# Substitutions in a helical minibinder designed against MraZ

The starting design is a 63-residue minibinder that lays two helices against the transcriptional regulator MraZ from Desulfovibrio.

Target sequence: MAGKRGKNGRDSASLQAGGKKWQIVTKDGSSCPSRRKQVAVRKLFTKSSQRSLDDKGRLMLPAAFREALTAESGGTFWLTCLYGRLVAYLPDEWDALVEELYRIPAPSPALVRFCAKVVGLAEELSCNRQGRVRIPQPLLKEAGIAVTAGAGAQVMVIGMYSRFEIWDLERFNAIDTGDVSAELAAKGLSIGL

Starting binder: MSPKQRTAVEAMEEARKNERRFRRMGARGEITPKKARVLIRFMKDHYAKAKRWLESLIAEAAQ

Predicted starting complex, target first:
């Protein structure tokens, strides 16, 4: 019996009785500071594309993402907002995140508010066989995706290996990373970044 | 009360505030009853964590 709907946010046996195996995997790069903590990162969502969101919040996911969702969860995923963009989790990854949040000791008031917002905004969504999903308006608002009546919005859909993200296109394009090469070199990274 | 003790109390209050909010949202039909139960449980767990933290801080100060 594979993943069950309704496992999300539970602290019972569906969270694997508090013993859910850690699915926190890192990309295995031997130059990374933290290899061997977990198994290799699942590379389910690996490309990015610009997509249109219509004025009812409907979005066609990339075919590869639809295929990965179908294979891993029957097309379901959890969507929430983190730091101004939408983040999509497979159900088992979502359960692991909620379990991590339960485990944080000594929570500040800000951490309590953060947890309440992230879990409170979260929605379990399904894409259909063509990859269409409707994103609830509260999540679009929280992510700063301004839907224009009759025209919708433009978004960037970004693969992040074990999860994917959806950004307002203009906000995504406005990200200024600067030149971080000196910092990376100082931290022991000598690859061609 | 120390600054850390005050922070723990404020975290407890924040958790209770959000529990009440989710309970009201459930009663108003803004979220499903199932979602409300999950969120209420989540906030109760955060309250309990903050309370344990406060208790540990009180115990440390007594030493």
């Amino acid at each position: 019996m594979a993943g069950k709907r309704g496992k999300n946010g539970r602290d019972s046996a569906s969270l694997q009785a508090g013993g859910k195996k850690w699915q926190i995997v890192t990309k295995d790069g031997s130059s990374c500071p933290s290899r061997r903590k977990q198994v290799a990162v699942r590379k389910l969502f690996t490309k990015s594309s610009q997509r249109s969101l219509d004025d009812k919040g409907r979005l066609m996911l990339p075919a590869a993402f639809r295929e990965a969702l179908t294979a891993e969860s029957g097309g379901t995923f959890w969507l929430t907002c983190l730091y101004g963009r939408l983040v999509a989790y497979l159900p088992d990854e979502w359960d692991a995140l909620v379990e991590e949040l339960y485990r944080i000791p000594a929570p500040s008031p800000a951490l309590v508010r953060f947890c309440a917002k992230v879990v409170g905004l979260a929605e379990e969504l399904s894409c259909n066989r063509q990859g269409r999903v409707r994103i609830p308006q509260p999540l679009l608002k929280e992510a700063g995706i301004a839907v224009t009546a009759g025209a919708g919005a433009q978004v960037m859909v970004i693969g992040m290996y074990s999860r994917f993200e959806i950004w307002d296109l203009e906000r995504f394009n406005a990200i200024d990373t600067g030149d971080v090469s000196a910092e990376l070199a100082a931290k022991g990274l000598s690859i061609g970044l | 009360m120390s600054p850390k003790q005050r922070t723990a109390v404020e975290a407890m209050e924040e958790a209770r505030k959000n529990e009440r909010r989710f309970r009201r949202m459930g009663a108003r039909g803004e979220i499903t009853p199932k979602k409300a139960r999950v969120l209420i449980r989540f906030m109760k767990d955060h309250y309990a964590k903050a309370k344990r933290w406060l208790e540990s801080l009180i115990a440390e100060a007594a030493q």

The binder's first helix runs past target Ser108 and Pro109 and along the target helix bearing Val112, Arg113 and Ala116. Its second helix returns from target Glu123 and Gly120, across Val119, Cys115, Leu101 and Tyr102, to the loop containing Ala106 and Pro107. All structures and outcomes here are computed predictions, plausible but untested by experiment. Each step makes a substitution in the current lead, the best binder so far.

Step 1. F42L, in the binder's second helix, scores above the starting design. Phe42 rests on a largely nonpolar patch formed by target Leu101, Tyr102, Cys115 and Val119, and leucine reaches the same residues. Elsewhere the contacts shift: binder Arg41 gains target Tyr102, for example, while binder Lys49 loses its hydrogen bonds to the backbone of target Leu101 and Ile104. The smaller side chain may let the helix settle more comfortably. This variant becomes the current lead.

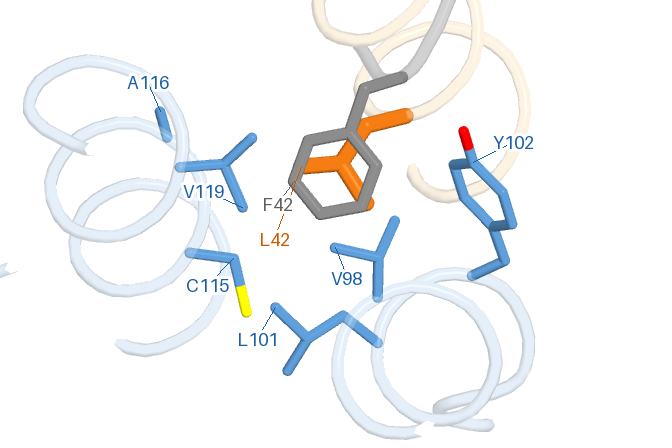
F42L among target Leu101, Tyr102, Cys115 and Val119, with the old side chain in gray, the new one in orange and target residues in blue. These views use one predicted model apiece and draw its polar contacts as dashes; the description keeps to bonds found in a majority of the models.

Step 2. With E10D, in the first helix, the design scores about level with the current lead. Aspartate keeps the negative charge on a shorter side chain and lies against target Pro109 as glutamate does, although binder Ala50 loses touch with target Pro107. The extra reach of glutamate seems to matter little. Glu10 stays.

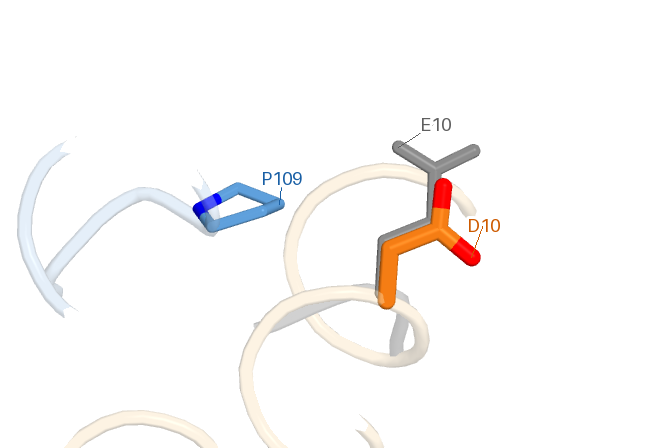
E10D beside target Pro109.

Step 3. E14K, a charge reversal in the first helix, scores far below the current lead. Binder Glu14 lies against target Val112 and Arg113 and forms a salt bridge with the arginine. The lysine variant cannot be placed reliably on the target, so its contacts are unknown. A likely cause is repulsion between the new positive charge and Arg113.

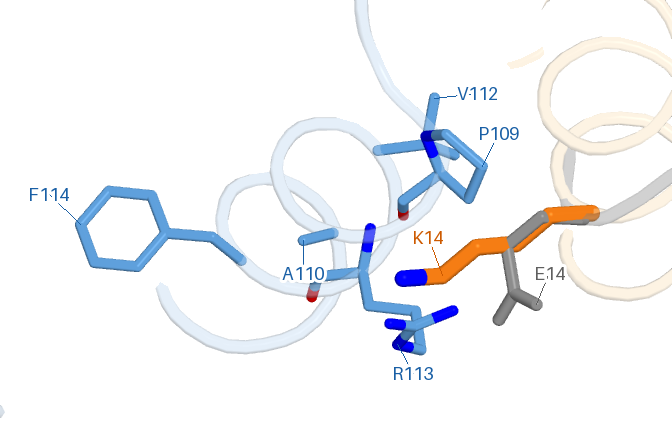
E14K, overlaid on the current lead's pose, near target Pro109, Val112 and Arg113.

Step 4. Enlarging a first-helix side chain with A11L drops the design far below the current lead. The methyl group of binder Ala11 sits against target Ser108 and Pro109, where a loop runs into a helix. With leucine, no dependable arrangement of the complex emerges. The two chains probably approach too closely here to admit a larger group.

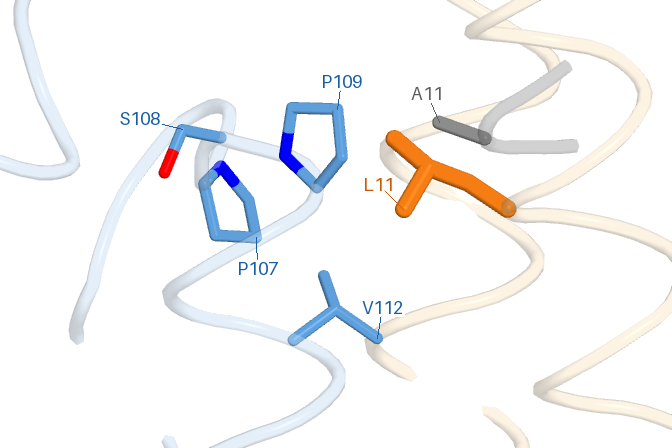
A11L with target Pro107, Ser108, Pro109 and Val112.

Step 5. The first-helix substitution N18V scores far below the current lead. Binder Asn18 only grazes target Val112 and Ala116, and valine grazes Ala116 alone. Binder Thr7 and Ala50 lose their contacts with target Pro109 and Pro107, respectively, while the backbone of binder Val38 gains a hydrogen bond to target Tyr102. Valine's β-branched shape may sit poorly in the helix, but these modest changes do not explain so large a fall.

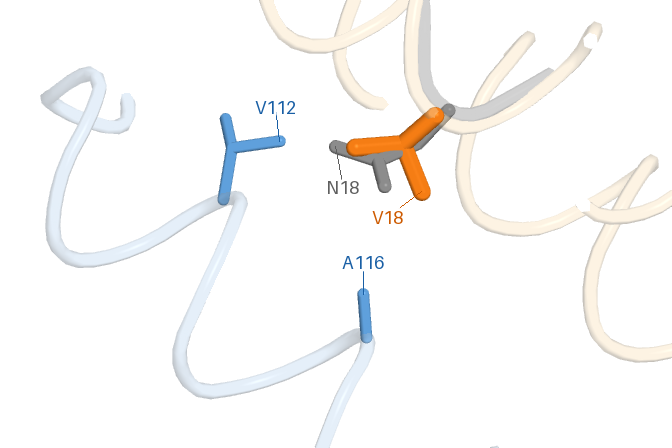
N18V opposite target Val112 and Ala116.

Step 6. E14T scores neither clearly above nor below the current lead. Threonine still meets target Val112 and Arg113 but forms no salt bridge, and binder Lys49 loses its hydrogen bond to the backbone of target Tyr102. The salt bridge therefore appears dispensable, which suggests that the trouble in step 3 comes from introducing lysine more than from removing glutamate. Glu14 is retained.

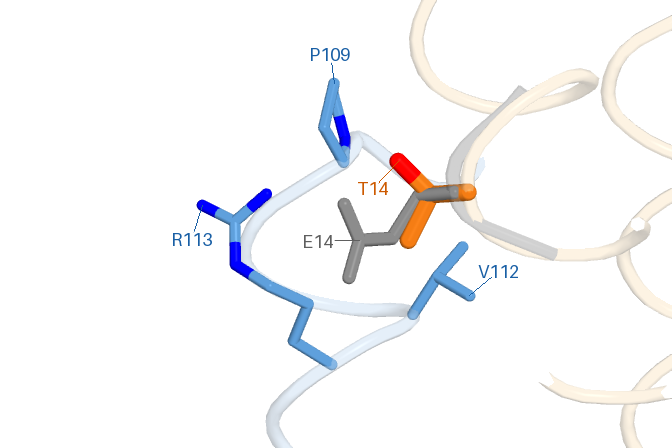
E14T next to target Pro109, Val112 and Arg113.

Step 7. D45L, in the second helix, lifts the design above the current lead. Binder Asp45 makes only glancing contact with target Tyr102, whereas leucine rests against it. A nonpolar side chain is plausibly a better neighbor for the aromatic ring than a carboxylate, which is costly to shield from water. The gain comes even though binder Lys49 loses its hydrogen bond to the Tyr102 backbone. The current lead now carries F42L+D45L.

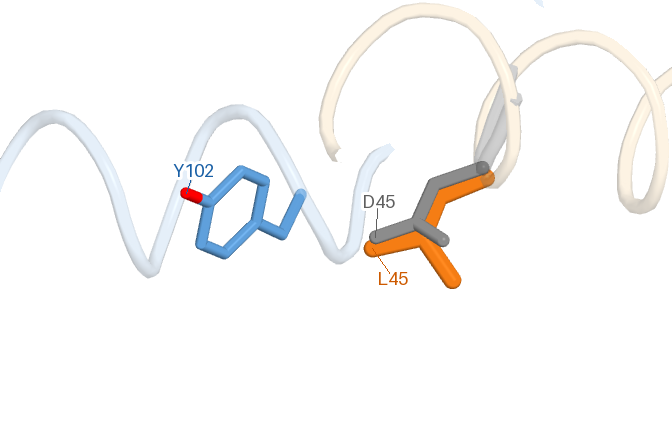
D45L alongside target Tyr102.

Step 8. The A11Y variant scores far below the current lead. A large aromatic side chain replaces the methyl group that fits against target Ser108 and Pro109, and the binder's position becomes uncertain. Since leucine and tyrosine differ in chemistry yet fare alike, size is the likeliest problem at position 11.

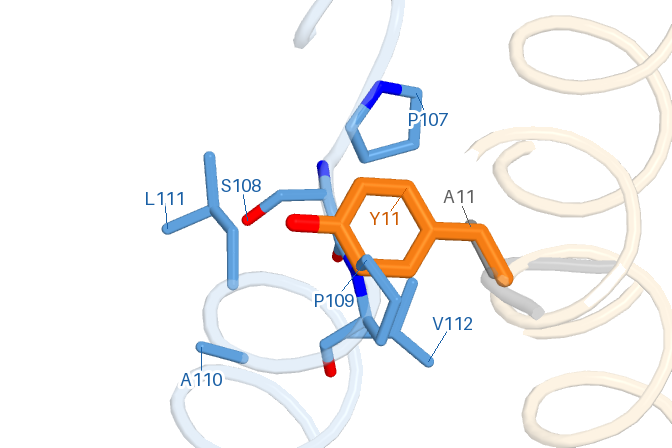
A11Y, superimposed on the current lead's pose, with the target segment from Pro107 to Val112.

Step 9. A50Y, in the second helix, puts the design far below the current lead. Binder Ala50 touches Pro107 in the target loop, and the tyrosine variant yields no trustworthy model of the complex. An alanine at an interface can mark either a gap or a point of close approach. This one seems to be the latter, with too little room for a ring.

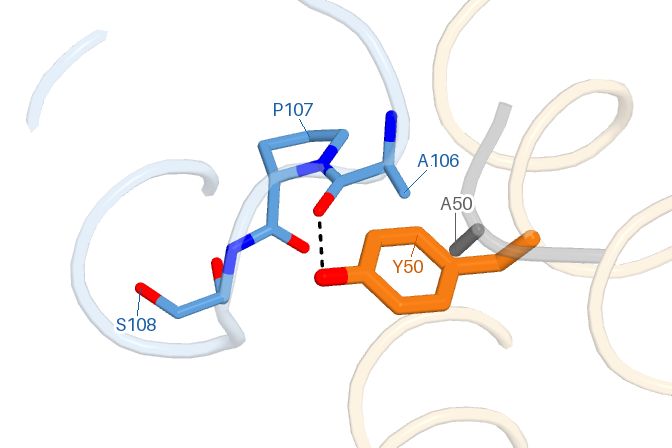
A50Y by target Ala106, Pro107 and Ser108.

Step 10. K35R, which conserves a positive charge in the second helix, scores below the current lead. Binder Lys35 lies against target Gly120, donates hydrogen bonds to the backbone of Gly120 and Ala122, and forms a salt bridge with Glu123. Arginine instead touches target Trp78 and bonds to the backbone of Val119 and Ala122, without the salt bridge. Its broad guanidinium group apparently cannot occupy the site that suits lysine's compact ammonium group.

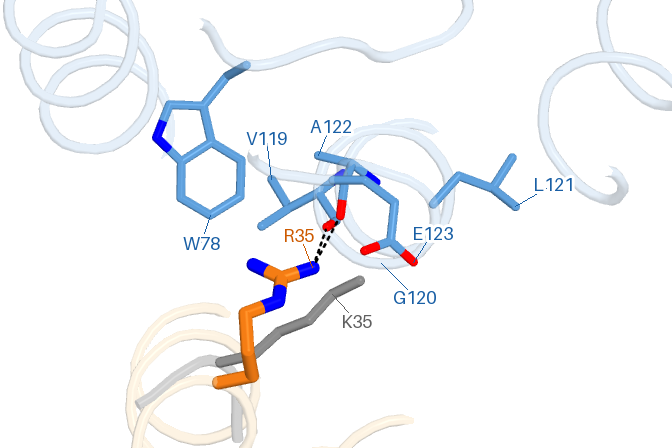
K35R with target Trp78 and the stretch from Val119 to Glu123.

Step 11. N18E leaves the score essentially unchanged. Glutamate makes fuller contact with target Ala116, where asparagine only brushes that residue and Val112. The added contact brings no evident benefit, so Asn18 stays. Position 18 accepts this longer, charged side chain much better than valine, consistent with a preference for polarity or against β-branching.

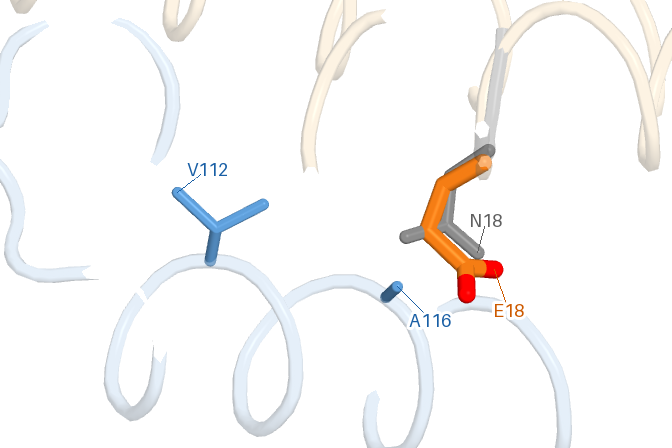
N18E facing target Val112 and Ala116.

Step 12. With K49L, in the second helix, the design falls far below the current lead. Binder Lys49 lies along target Arg103 and Ile104, and the leucine variant has no well-defined placement. The lysine's earlier hydrogen bonds to the target backbone are already absent from the current lead, so their loss cannot be the explanation. Its length, flexibility or polar tip may suit this junction of helix and loop.

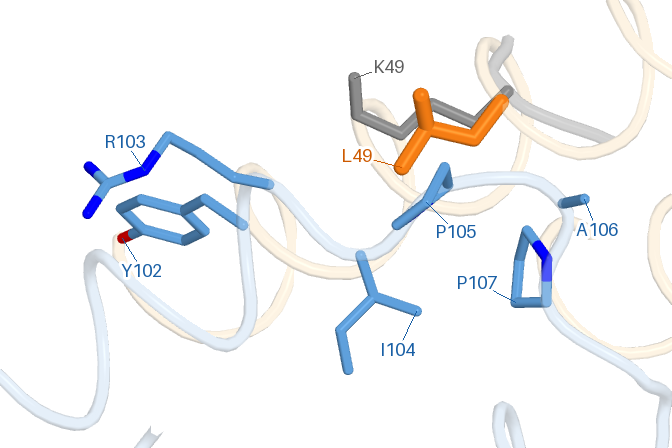
K49L, laid over the current lead's pose, near target Tyr102, Arg103, Ile104 and Pro107.

Step 13. T7S, early in the first helix, scores on a par with the current lead. Binder Thr7 rests on target Pro109, while serine, lacking the methyl group, just skims Ser108 and Pro109. This contact at the rim of the interface appears to contribute little. Thr7 is kept.

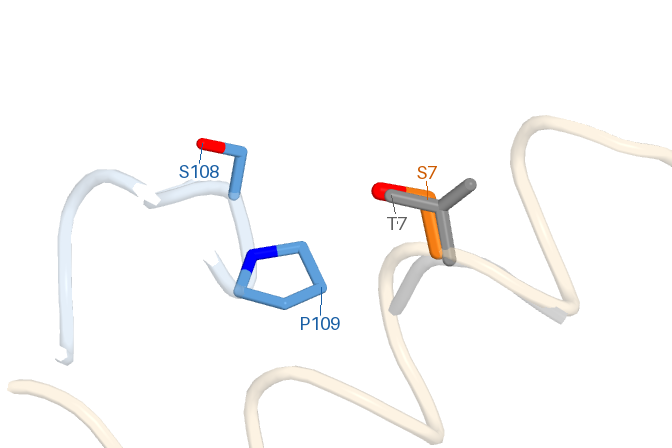
T7S beside target Ser108 and Pro109.

Step 14. K35F scores far below the current lead. Phenylalanine's side chain can neither donate hydrogen bonds to the backbone of target Gly120 and Ala122 nor pair with Glu123, as lysine's does, and no reliable complex is predicted. Nonpolar bulk seems a poor replacement for these polar interactions.

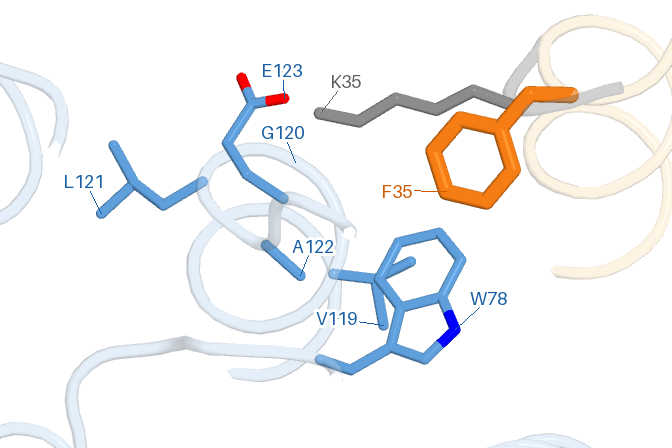
K35F, overlaid on the current lead's pose, with target Trp78, Gly120, Ala122 and Glu123.

Step 15. Exchanging basic residues in the second helix with R41K gives about the same score as the current lead. Both side chains lie against target Tyr102. Either long, flexible, positively charged residue appears adequate here, in contrast to position 35, where the two are not interchangeable. Arg41 remains.

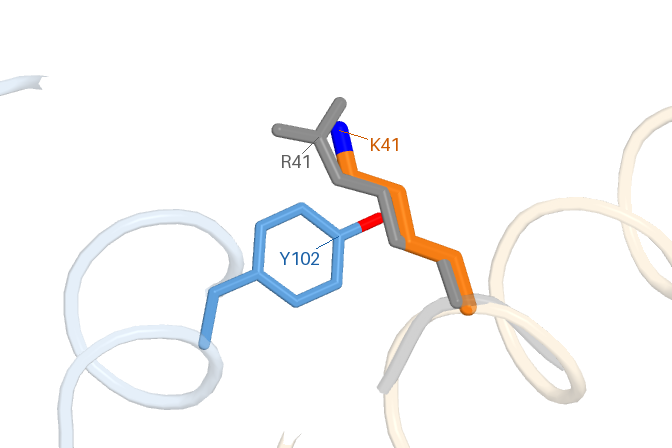
R41K next to target Tyr102.

Step 16. The charge reversal K35E lands far below the current lead. The variant cannot be positioned with any certainty, but in lysine's place a carboxylate would face target Glu123 and the backbone carbonyls of Gly120 and Ala122, probably repelling them. Taken together, the arginine, phenylalanine and glutamate variants suggest that this site needs both the charge and the shape of lysine.

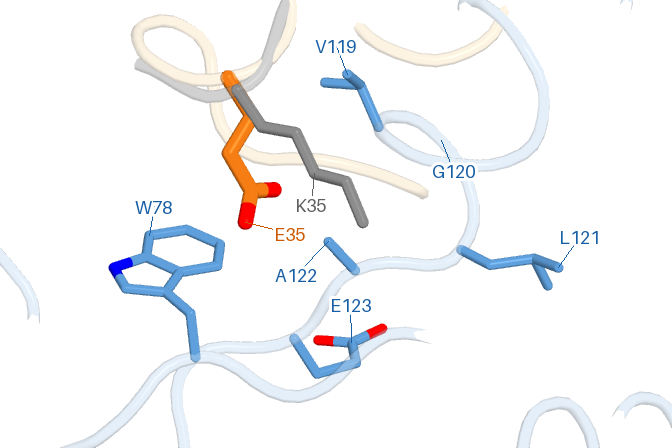
K35E, superimposed on the current lead's pose, near target Gly120, Ala122 and Glu123.

Step 17. A50L scores below the current lead. Leucine keeps alanine's contact with target Pro107 and also reaches Ala106, but binder His46, a helical turn away, loses its contact with target Val112. The extra bulk may prop the helix away from the surface, a milder form of the crowding inferred for tyrosine.

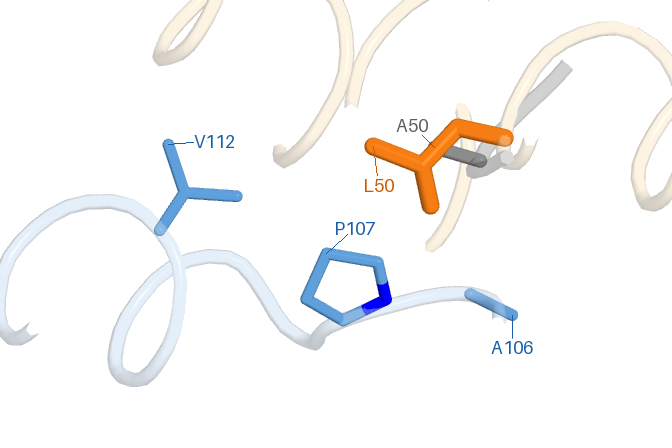
A50L with target Ala106, Pro107 and Val112.

Step 18. R41W takes the design far below the current lead. Tryptophan touches target Tyr102, as arginine does, and adds a contact with target Leu15. The contacts alone do not account for the decline. Because lysine is tolerated here, the lost charge or the bulk of the rigid ring may be responsible.

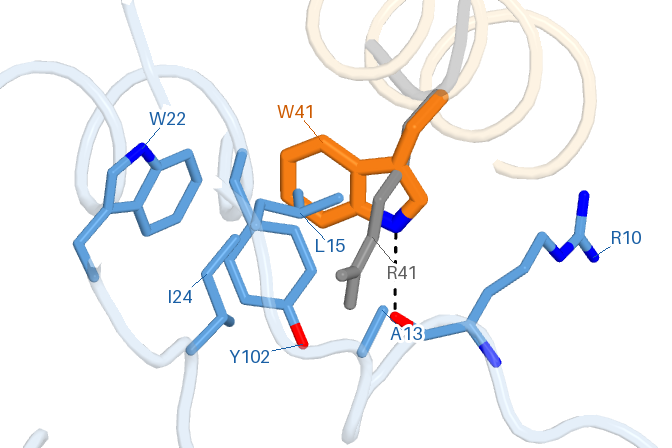
R41W, with the earlier binder laid onto the variant's pose, among target Arg10, Leu15, Trp22 and Tyr102.

The best design overall is F42L+D45L, from step 7. It scores far above the starting design, and its interface is predicted with confidence.

Final binder: MSPKQRTAVEAMEEARKNERRFRRMGARGEITPKKARVLIRLMKLHYAKAKRWLESLIAEAAQ

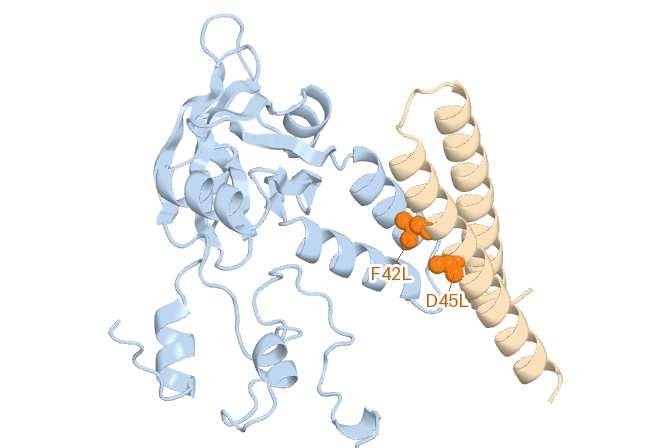
The whole final complex, with MraZ in pale blue, the binder in pale orange and the substituted side chains, Leu42 and Leu45, as orange spheres.

Against this face of MraZ, the predictions favor a nonpolar center built from medium-sized side chains. Binder Leu42 covers target Leu101, Tyr102, Cys115 and Val119, and binder Leu45 also lies on Tyr102. Binder Phe22, Leu39, Met43, His46 and Trp53 extend the modelled interface, although no substitution tests them. A lysine is favored on either side of the center: binder Lys35 for target Glu123 and the neighboring backbone, and binder Lys49 along target Arg103 and Ile104. Where the helices pass close to the target stretch from Pro107 to Pro109, alanine is preferred at binder positions 11 and 50.

Other binder positions allow some latitude, with serine at 7, aspartate at 10, threonine at 14, glutamate at 18 and lysine at 41 each making little difference on its own. The changes to avoid, because they are predicted to weaken binding, are bulky residues at 11 or 50, lysine at 14 opposite target Arg113, valine at 18, tryptophan at 41, leucine at 49, and replacement of Lys35, even by arginine.